Mutating a nanobody against a Bacteroides glycosyltransferase

The target is a glycosyltransferase from Bacteroides: NKFSNVYPTIIFIGRLEPKKQLHNILTAIYLLKKRQVNLNCVFIGNGSDKELLMKKAQELKIDKQVWFYGACYDEKQIAQLIFNADLCLSPGNVGLTSIHALSFGTPVITHNNFSHQMPEFEAIIKGVNGDFFKENDIEDMVTTTKNWFQNHPDKNAELIAHCYKIIDSKYNPYYQISIIKQALKQC

The starting binder, a nanobody numbered sequentially along its chain, is: QVQLVESGGGLVQAGGSLRLSCAASRSNFIFNYMGWYRQAPGKQRELVADITKSGRTNYADSVKGRFTIARDNAKNTAYLQMNSLKPEDTAVYYCNAIHLQGIITDLWGQGTQVTVSS

The two are predicted to dock like this:
């Protein structure tokens, strides 16, 4: 654990590029800190925004709450990092990251403009294994994140099970193969 | 040079009411957040209430049901109606306003004393 504190940890995994709007995660941490809600954040990945995000974290005096891990290609390490996080937050489109986070027991929050999202957003069930905020609305994102941690002060076994349930039922490759095998028997 | 000008503090007996106002002078934008913090002697400054540009409110548990925050975006002003005041509400109350456009602008008023006597 990089952090010397015991605050809940937000994770983002992916390219650190402007379209991901990752500066909004830093703004949310700052605003919540002023309201006495302290959060850590780990960014896994590299990209053109990395230096700007590091500078913003320092300017907001939250740099001790933010970890720029770098790129990670080790699936076991990625799984551990995701599992140890309390929430995956994606201000931009979430894509396959939603499936990845839920597969390792971590709830997901992203924006609600579903016409812009890839189909994997459908794995997120509001209030169960994640939540949605209004796209490009930092005030709603902050409120949604605050409410999540108020209702889920820790990532307990029930929440973890809810994350796994959608993966096991709809995105499990063994289940999909079994359906195909059954259909082939009927031919 | 935007300044927050607070008013409405003073001395009141327990059970009484006060209304605080905070006006942003010379502002050419509408703040994303306006709110009130308070600090009693020997204690850390704590959030009392805030309100977003769209009217979404947040209150500390200790003041829920007794205090109401409102704002007038046209006047760039926030109001805190404090009812059923208790001696433990005695503190300096600070207005805070935050604008989120590029650089975060986070402004504080100079504070206004609220004293609630028994």
């Amino acid at each position: 654990n990089k952090f010397s504190n015991v605050y809940p940890t937000i994770i983002f995994i992916g390219r650190l590029e402007p379209k991901k709007q990752l500066h909004n995660i830093l703004t949310a941490i700052y605003l919540l800190k002023k309201r006495q809600v302290n959060l850590n954040c780990v960014f896994i990945g590299n990209g053109s925004d990395k230096e700007l995000l590091m500078k913003k974290a320092q300017e907001l005096k939250i740099d001790k709450q933010v970890w720029f891990y770098g790129a990670c290609y080790d699936e076991k390490q990625i799984a551990q990092l995701i599992f140890n996080a309390d929430l995956c937050l994606s201000p931009g489109n979430v894509g396959l990251t939603s499936i990845h986070a839920l597969s390792f027991g971590t709830p997901v929050i992203t924006h609600n403009n579903f016409s812009h999202q890839m189909p994997e957003f459908e794995a997120i069930i509001k209030g169960v294994n994640g939540d949605f905020f209004k796209e490009n609305d930092i005030e709603d994102m902050v409120t949604t994140t605050k409410n999540w941690f108020q209702n889920h002060p820790d990532k307990n076994a029930e929440l973890i099970a809810h994350c796994y349930k959608i993966i096991d039922s709809k995105y499990n490759p063994y289940y999909q193969i079994s359906i195909i095998k059954q259909a082939l028997k009927q031919c | 040079q935007v300044q927050l000008v607070e008013s409405g503090g003073g001395l009141v007996q327990a059970g009484g009411s006060l209304r605080l106002s905070c006006a942003a002078s010379r502002s050419n934008f509408i703040f994303n957040y306006m709110g009130w913090y308070r600090q009693a002697p020997g204690k850390q400054r704590e959030l009392v209430a805030d309100i977003t540009k769209s009217g979404r409110t947040n209150y500390a548990d200790s003041v829920k049901g007794r205090f109401t925050i409102a704002r007038d975006n046209a006047k760039n002003t926030a109001y805190l109606q404090m009812n059923s005041l208790k001696p433990e509400d005695t503190a300096v109350y600070y207005c805070n306003a935050i604008h989120l456009q590029g650089i975060i602008t986070d402004l504080w008023g100079q504070g206004t004393q609220v004293t609630v006597s028994s």

All structures and outcomes here are computed predictions, not measurements.

Would L100H hurt how this binder sticks to the target? In the starting design, our first reference, L100 of the CDR3 loop rests against target T27, L31 and I138. Yes, it's predicted to hurt badly. The variant finds no convincing placement, perhaps because polar histidine suits this largely hydrophobic patch poorly. Leucine stays.

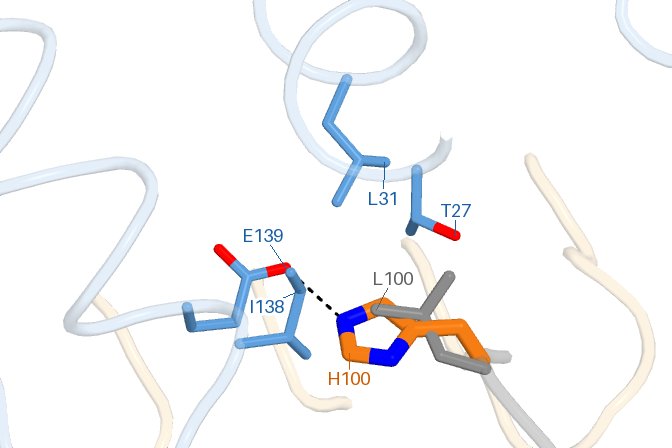
L100H is shown with the old side chain in gray, the new one in orange, and target T27, L31, I138 and E139 in blue. Throughout, dashed lines are the polar contacts of just the one model drawn; the text follows the consensus of the predictions, so the two can differ.

What happens to binding when the binder carries D50K and I104M? D50 in CDR2 forms a salt bridge with target R35, while I104 in CDR3 lies against target Y30 and L60. Binding probably deteriorates sharply, and the pair is dropped. No reliable complex emerges. Putting a positive charge beside an arginine is a plausible cause, but this round cannot separate the two mutations.

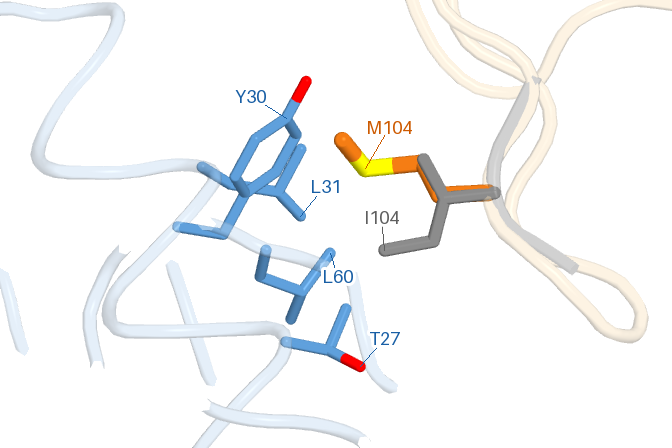
I104M is overlaid on the reference pose, beside target T27, Y30, L31 and L60.

If the budget covers only variants that improve binding, does K53Y with D106W qualify? K53 in CDR2 grazes target E139, and D106 in CDR3 makes a hydrogen bond to target Y30 and a salt bridge to target K34. It doesn't; predicted binding falls steeply. The binder's position becomes uncertain. Tryptophan cannot replace the aspartate's charge, though either new ring could also be hard to accommodate.

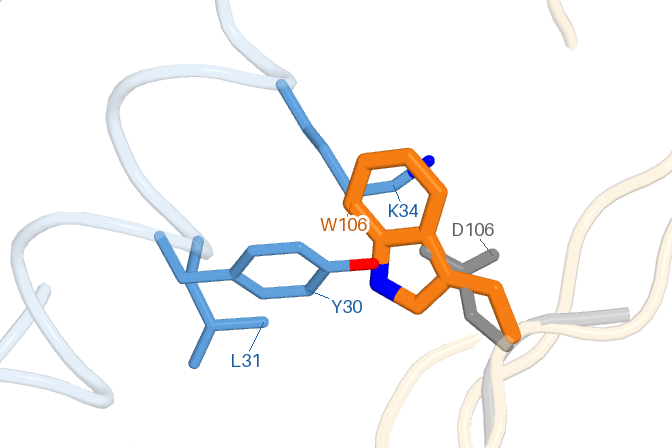
D106W is laid onto the reference pose, with target Y30, L31 and K34.

Would Y33L weaken the binder's hold? Y33 in CDR1 nestles among target L31, R35 and E139. Yes, a large loss is predicted, so tyrosine stays. Leucine only skims target L31 and R35. Binder I98 also trades target L31 for Y30, and binder L100 loses target I138. The broad aromatic ring seems to fill a space that leucine cannot, helping to seat CDR3 as well.

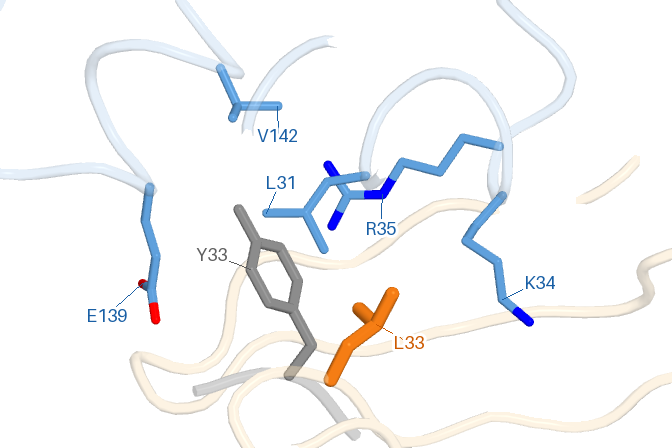
Y33L is shown among target L31, K34, R35, E139 and V142.

How does binding respond to R56V? R56 in CDR2 leans on target D140 and forms a salt bridge with it. Binding probably improves, and this variant becomes the reference. Valine just brushes target T143, while binder N32 gains packing against target E139 and binder L100 loses target L31. These contacts do not clearly explain the gain. An exposed salt bridge may repay little of the cost of ordering a long side chain and stripping away its water.

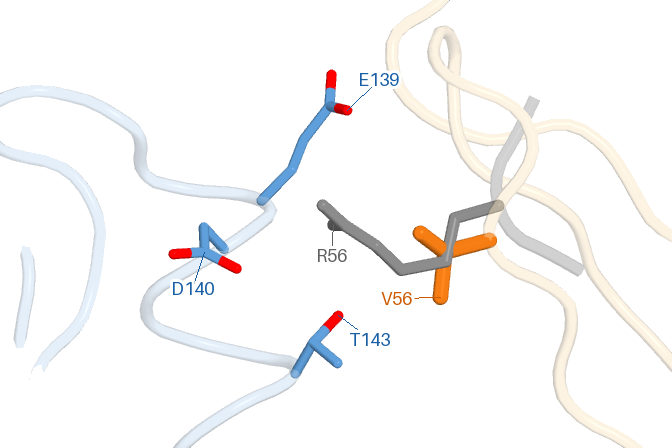
R56V appears near target E139, D140 and T143.

Does I104F earn a place on a budget reserved for better binders? In the new reference, binder I104 touches target T27, Y30 and L60. It doesn't; binding is expected to go down. Phenylalanine keeps target Y30 and L60 but loses T27, and binder N58 gains contact with target R35. A flat, rigid ring may fit this helical surface less well than a branched side chain.

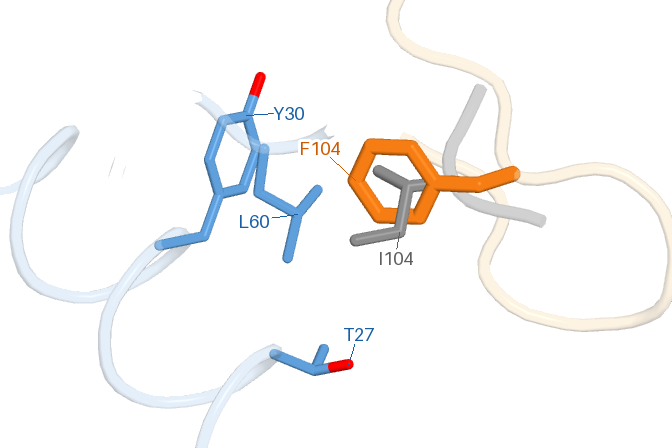
I104F is shown with target T27, Y30 and L60.

Would I98V with D106E hurt binding? In CDR3, I98 sits against target L31 and K34, and D106 bonds to target Y30 and K34. Yes, the pair is predicted to hurt, and the reference stands. Valine makes only slight contact with target L31. Glutamate preserves the salt bridge to target K34 but loses the packing there and the hydrogen bond to target Y30. Either valine's shorter reach or glutamate's extra length could be responsible.

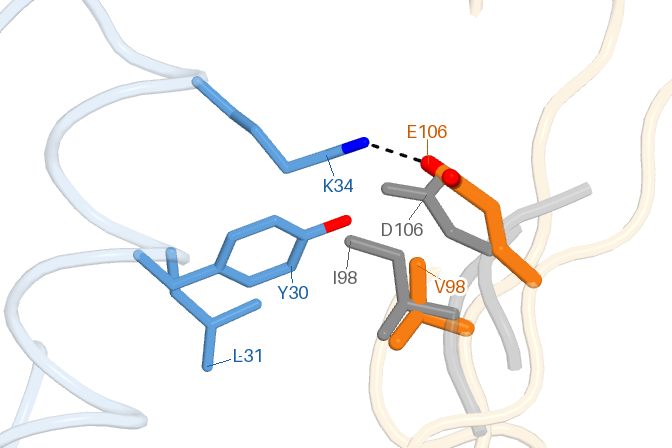
D106E and I98V appear beside target Y30, L31 and K34.

What happens when the binder carries S54F? S54 in CDR2 has only a glancing contact with target E139. Binding probably deteriorates a great deal, so serine stays. Phenylalanine does press against target E139, but covering a carboxylate with a hydrophobic ring may deprive it of water without supplying a hydrogen bond. More contact need not mean better chemistry.

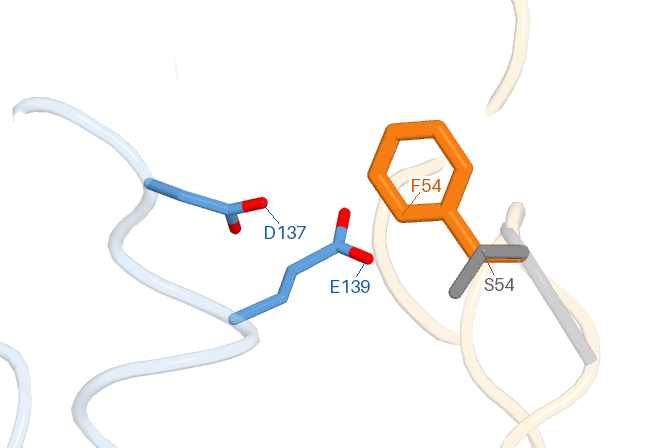
S54F is shown near target D137 and E139.

With funds only for improvements, does L100R make the cut? Binder L100 now rests on target T27 and I138. It doesn't; computed binding drops heavily. There is no dependable placement from which to read new contacts. As with histidine, the likely trouble is a polar group, here also charged, on a patch suited to a compact hydrocarbon.

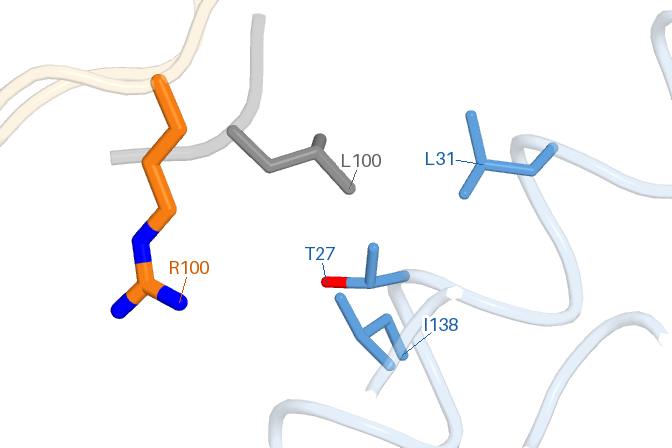
L100R is superimposed on the reference pose, with target T27, L31 and I138.

Would K53S with H99L hurt how the binder sticks? Binder K53 only grazes target E139, and H99 in CDR3 has no lasting contact with the target. No, the pair is actually predicted to help, and both join R56V in the reference. S53 hydrogen-bonds to target E139 through both backbone and side chain, while L99 still makes no consistent contact. A small hydroxyl may let the loop settle around the carboxylate, but H99L could help indirectly by shaping CDR3, so neither gets sole credit.

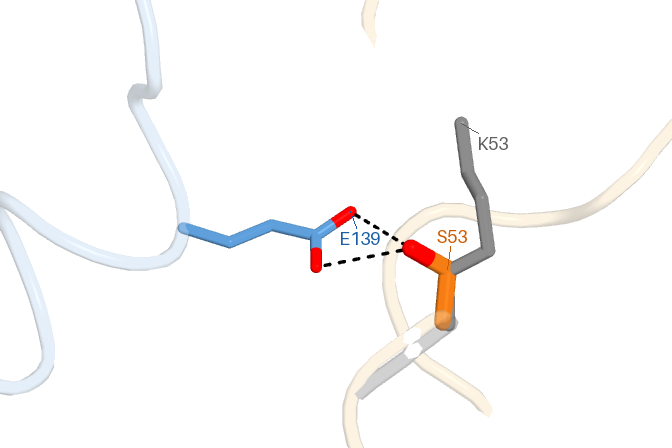
K53S is shown beside target E139.

What becomes of binding with T52H and S54N? In CDR2, T52 lightly touches target R35 and E139, and S54 skims target E139. Binding probably deteriorates severely, and neither mutation is kept. The complex cannot be modelled reliably. Both replacements are larger and might crowd the loop around target E139, though their separate effects are unknown.

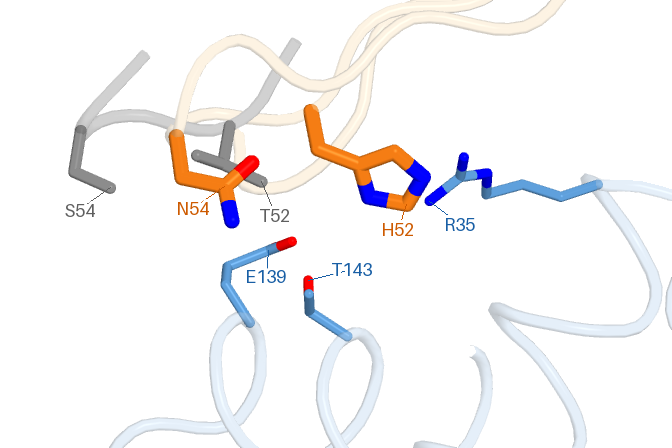
T52H and S54N appear with target R35, E139 and T143.

Is T52M with S53M worth paying for, if only gains count? Binder T52 lies just within reach of target R35 and E139, and binder S53 hydrogen-bonds to that glutamate. It isn't; predicted binding goes far down. No trustworthy arrangement is found. Methionine lacks serine's hydroxyl, and added length at either position may disturb the loop's approach.

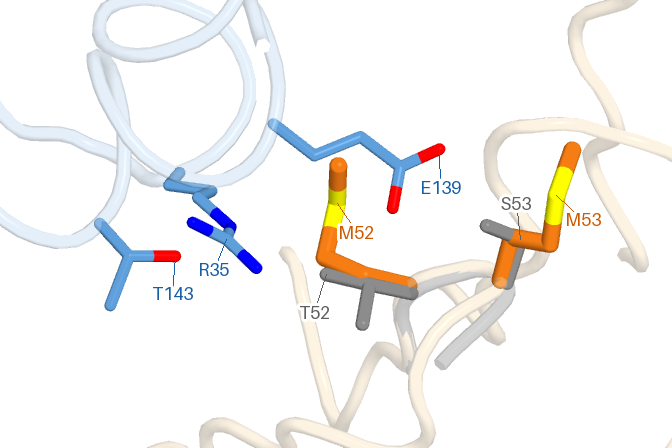
T52M and S53M are overlaid on the reference pose, near target R35, E139 and T143.

Would I98V with I104R loosen the binder's grip? Binder I98 contacts target L31 and K34, and binder I104 contacts target T27, Y30 and L60. Yes, it's predicted to hurt greatly, and the pair is set aside. The binder has no well-defined position. Arginine would bring charge onto a mostly hydrophobic surface, a reasonable suspect, although this round alone cannot assign the loss.

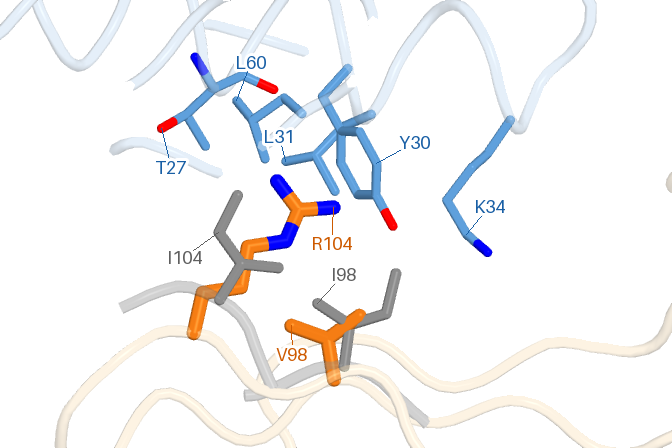
I104R and I98V are laid onto the reference pose, with target T27, Y30, L31, K34 and L60.

What does I104Y do to binding? It replaces the same isoleucine lying across target T27, Y30 and L60. Binding probably deteriorates sharply, leaving the reference unchanged. The new contacts cannot be read with confidence. Taken with phenylalanine, the result suggests that rings fit poorly here, and tyrosine's hydroxyl may add a burial cost.

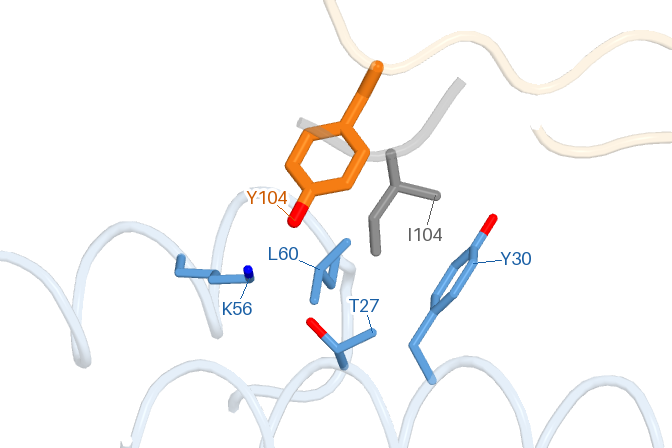
I104Y is superimposed on the reference pose, beside target T27, Y30, K56 and L60.

On a budget for improvements alone, does L100F qualify? Binder L100 sits against target T27 and I138. It doesn't; expected binding is much lower. Phenylalanine reaches both residues, but the binder shifts and its I104 loses target L60. Hydrophobicity alone appears insufficient: histidine, arginine and phenylalanine all fare poorly, suggesting that leucine's size and shape matter too.

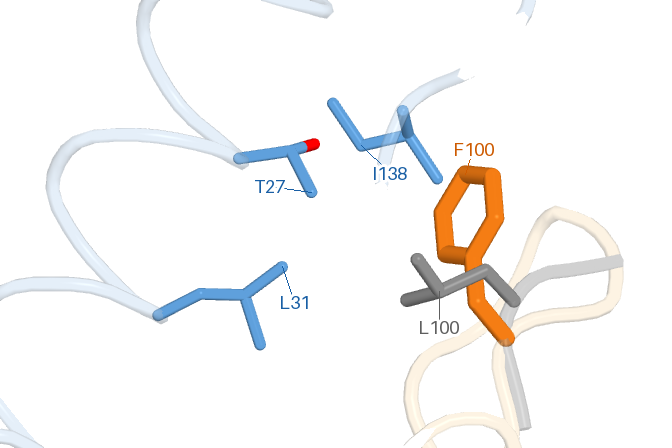
L100F is shown with target T27, L31 and I138.

Would I98V hurt on its own? Binder I98 leans against target L31 and K34. No, likely no real effect is the prediction, and the reference keeps isoleucine. Valine touches both residues only faintly, so close packing here seems dispensable. This points to I104R as the main problem in its paired round, and also to D106E, although that pair was tried on an earlier reference.

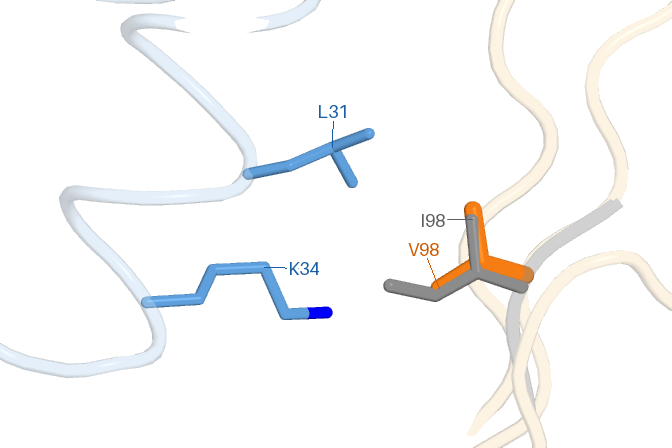
I98V appears beside target L31 and K34.

What happens to binding when the binder carries I104V? Binder I104 spans target T27, Y30 and L60. Binding probably stays level, and the reference is retained. Valine keeps target Y30 and L60 while giving up T27. Phenylalanine loses that same contact and fares worse, so its problem is more likely bulk or shape than the missing contact.

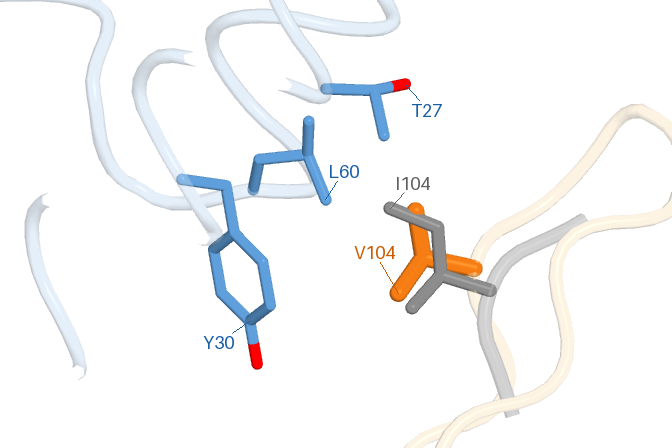
I104V is shown with target T27, Y30 and L60.

The best design overall carries K53S, R56V and H99L, and is predicted to bind far better than the start, with a confidently modelled interface: QVQLVESGGGLVQAGGSLRLSCAASRSNFIFNYMGWYRQAPGKQRELVADITSSGVTNYADSVKGRFTIARDNAKNTAYLQMNSLKPEDTAVYYCNAILLQGIITDLWGQGTQVTVSS

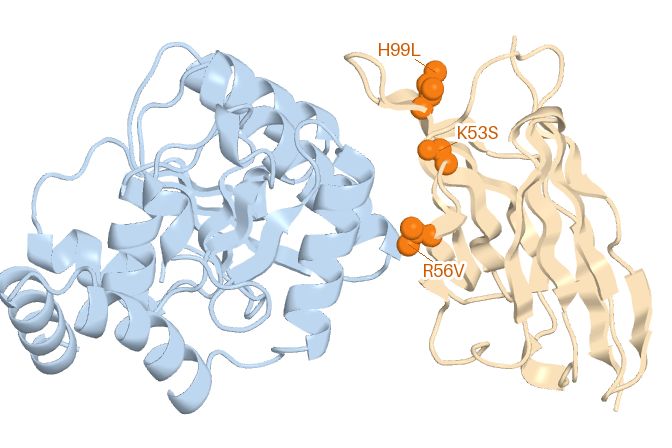
The whole final complex is shown with the target in pale blue, the binder in pale orange, and the side chains changed by K53S, R56V and H99L as orange spheres.

The predictions favor a binder that lays branched hydrophobic side chains on the target's helices. That means leucine at binder position 100 against target T27 and I138, isoleucine or valine at 104 against target Y30 and L60, and either of those at 98 near target L31 and K34. Binder position 33 prefers tyrosine to leucine for spanning target L31, R35 and E139.

Around these, the predictions favor well-placed polar groups. Binder N32 and S53 hydrogen-bond to target E139, binder D50 pairs with target R35, and binder D106 engages target Y30 and K34. At binder position 56, valine is preferred to arginine despite the lost salt bridge. Binder Y37, L47 and N58 meet target K34, R35 and K146 respectively, although they, like N32, are never mutated here.

The predictions argue against rings or positive charge at binder positions 100 and 104, and against bulk at 52 through 54, where small hydroxyl side chains do best. They also favor leaving the binder's aspartates at 50 and 106 alone, though the evidence at 50, 52, 53 and 106 comes only from paired mutations.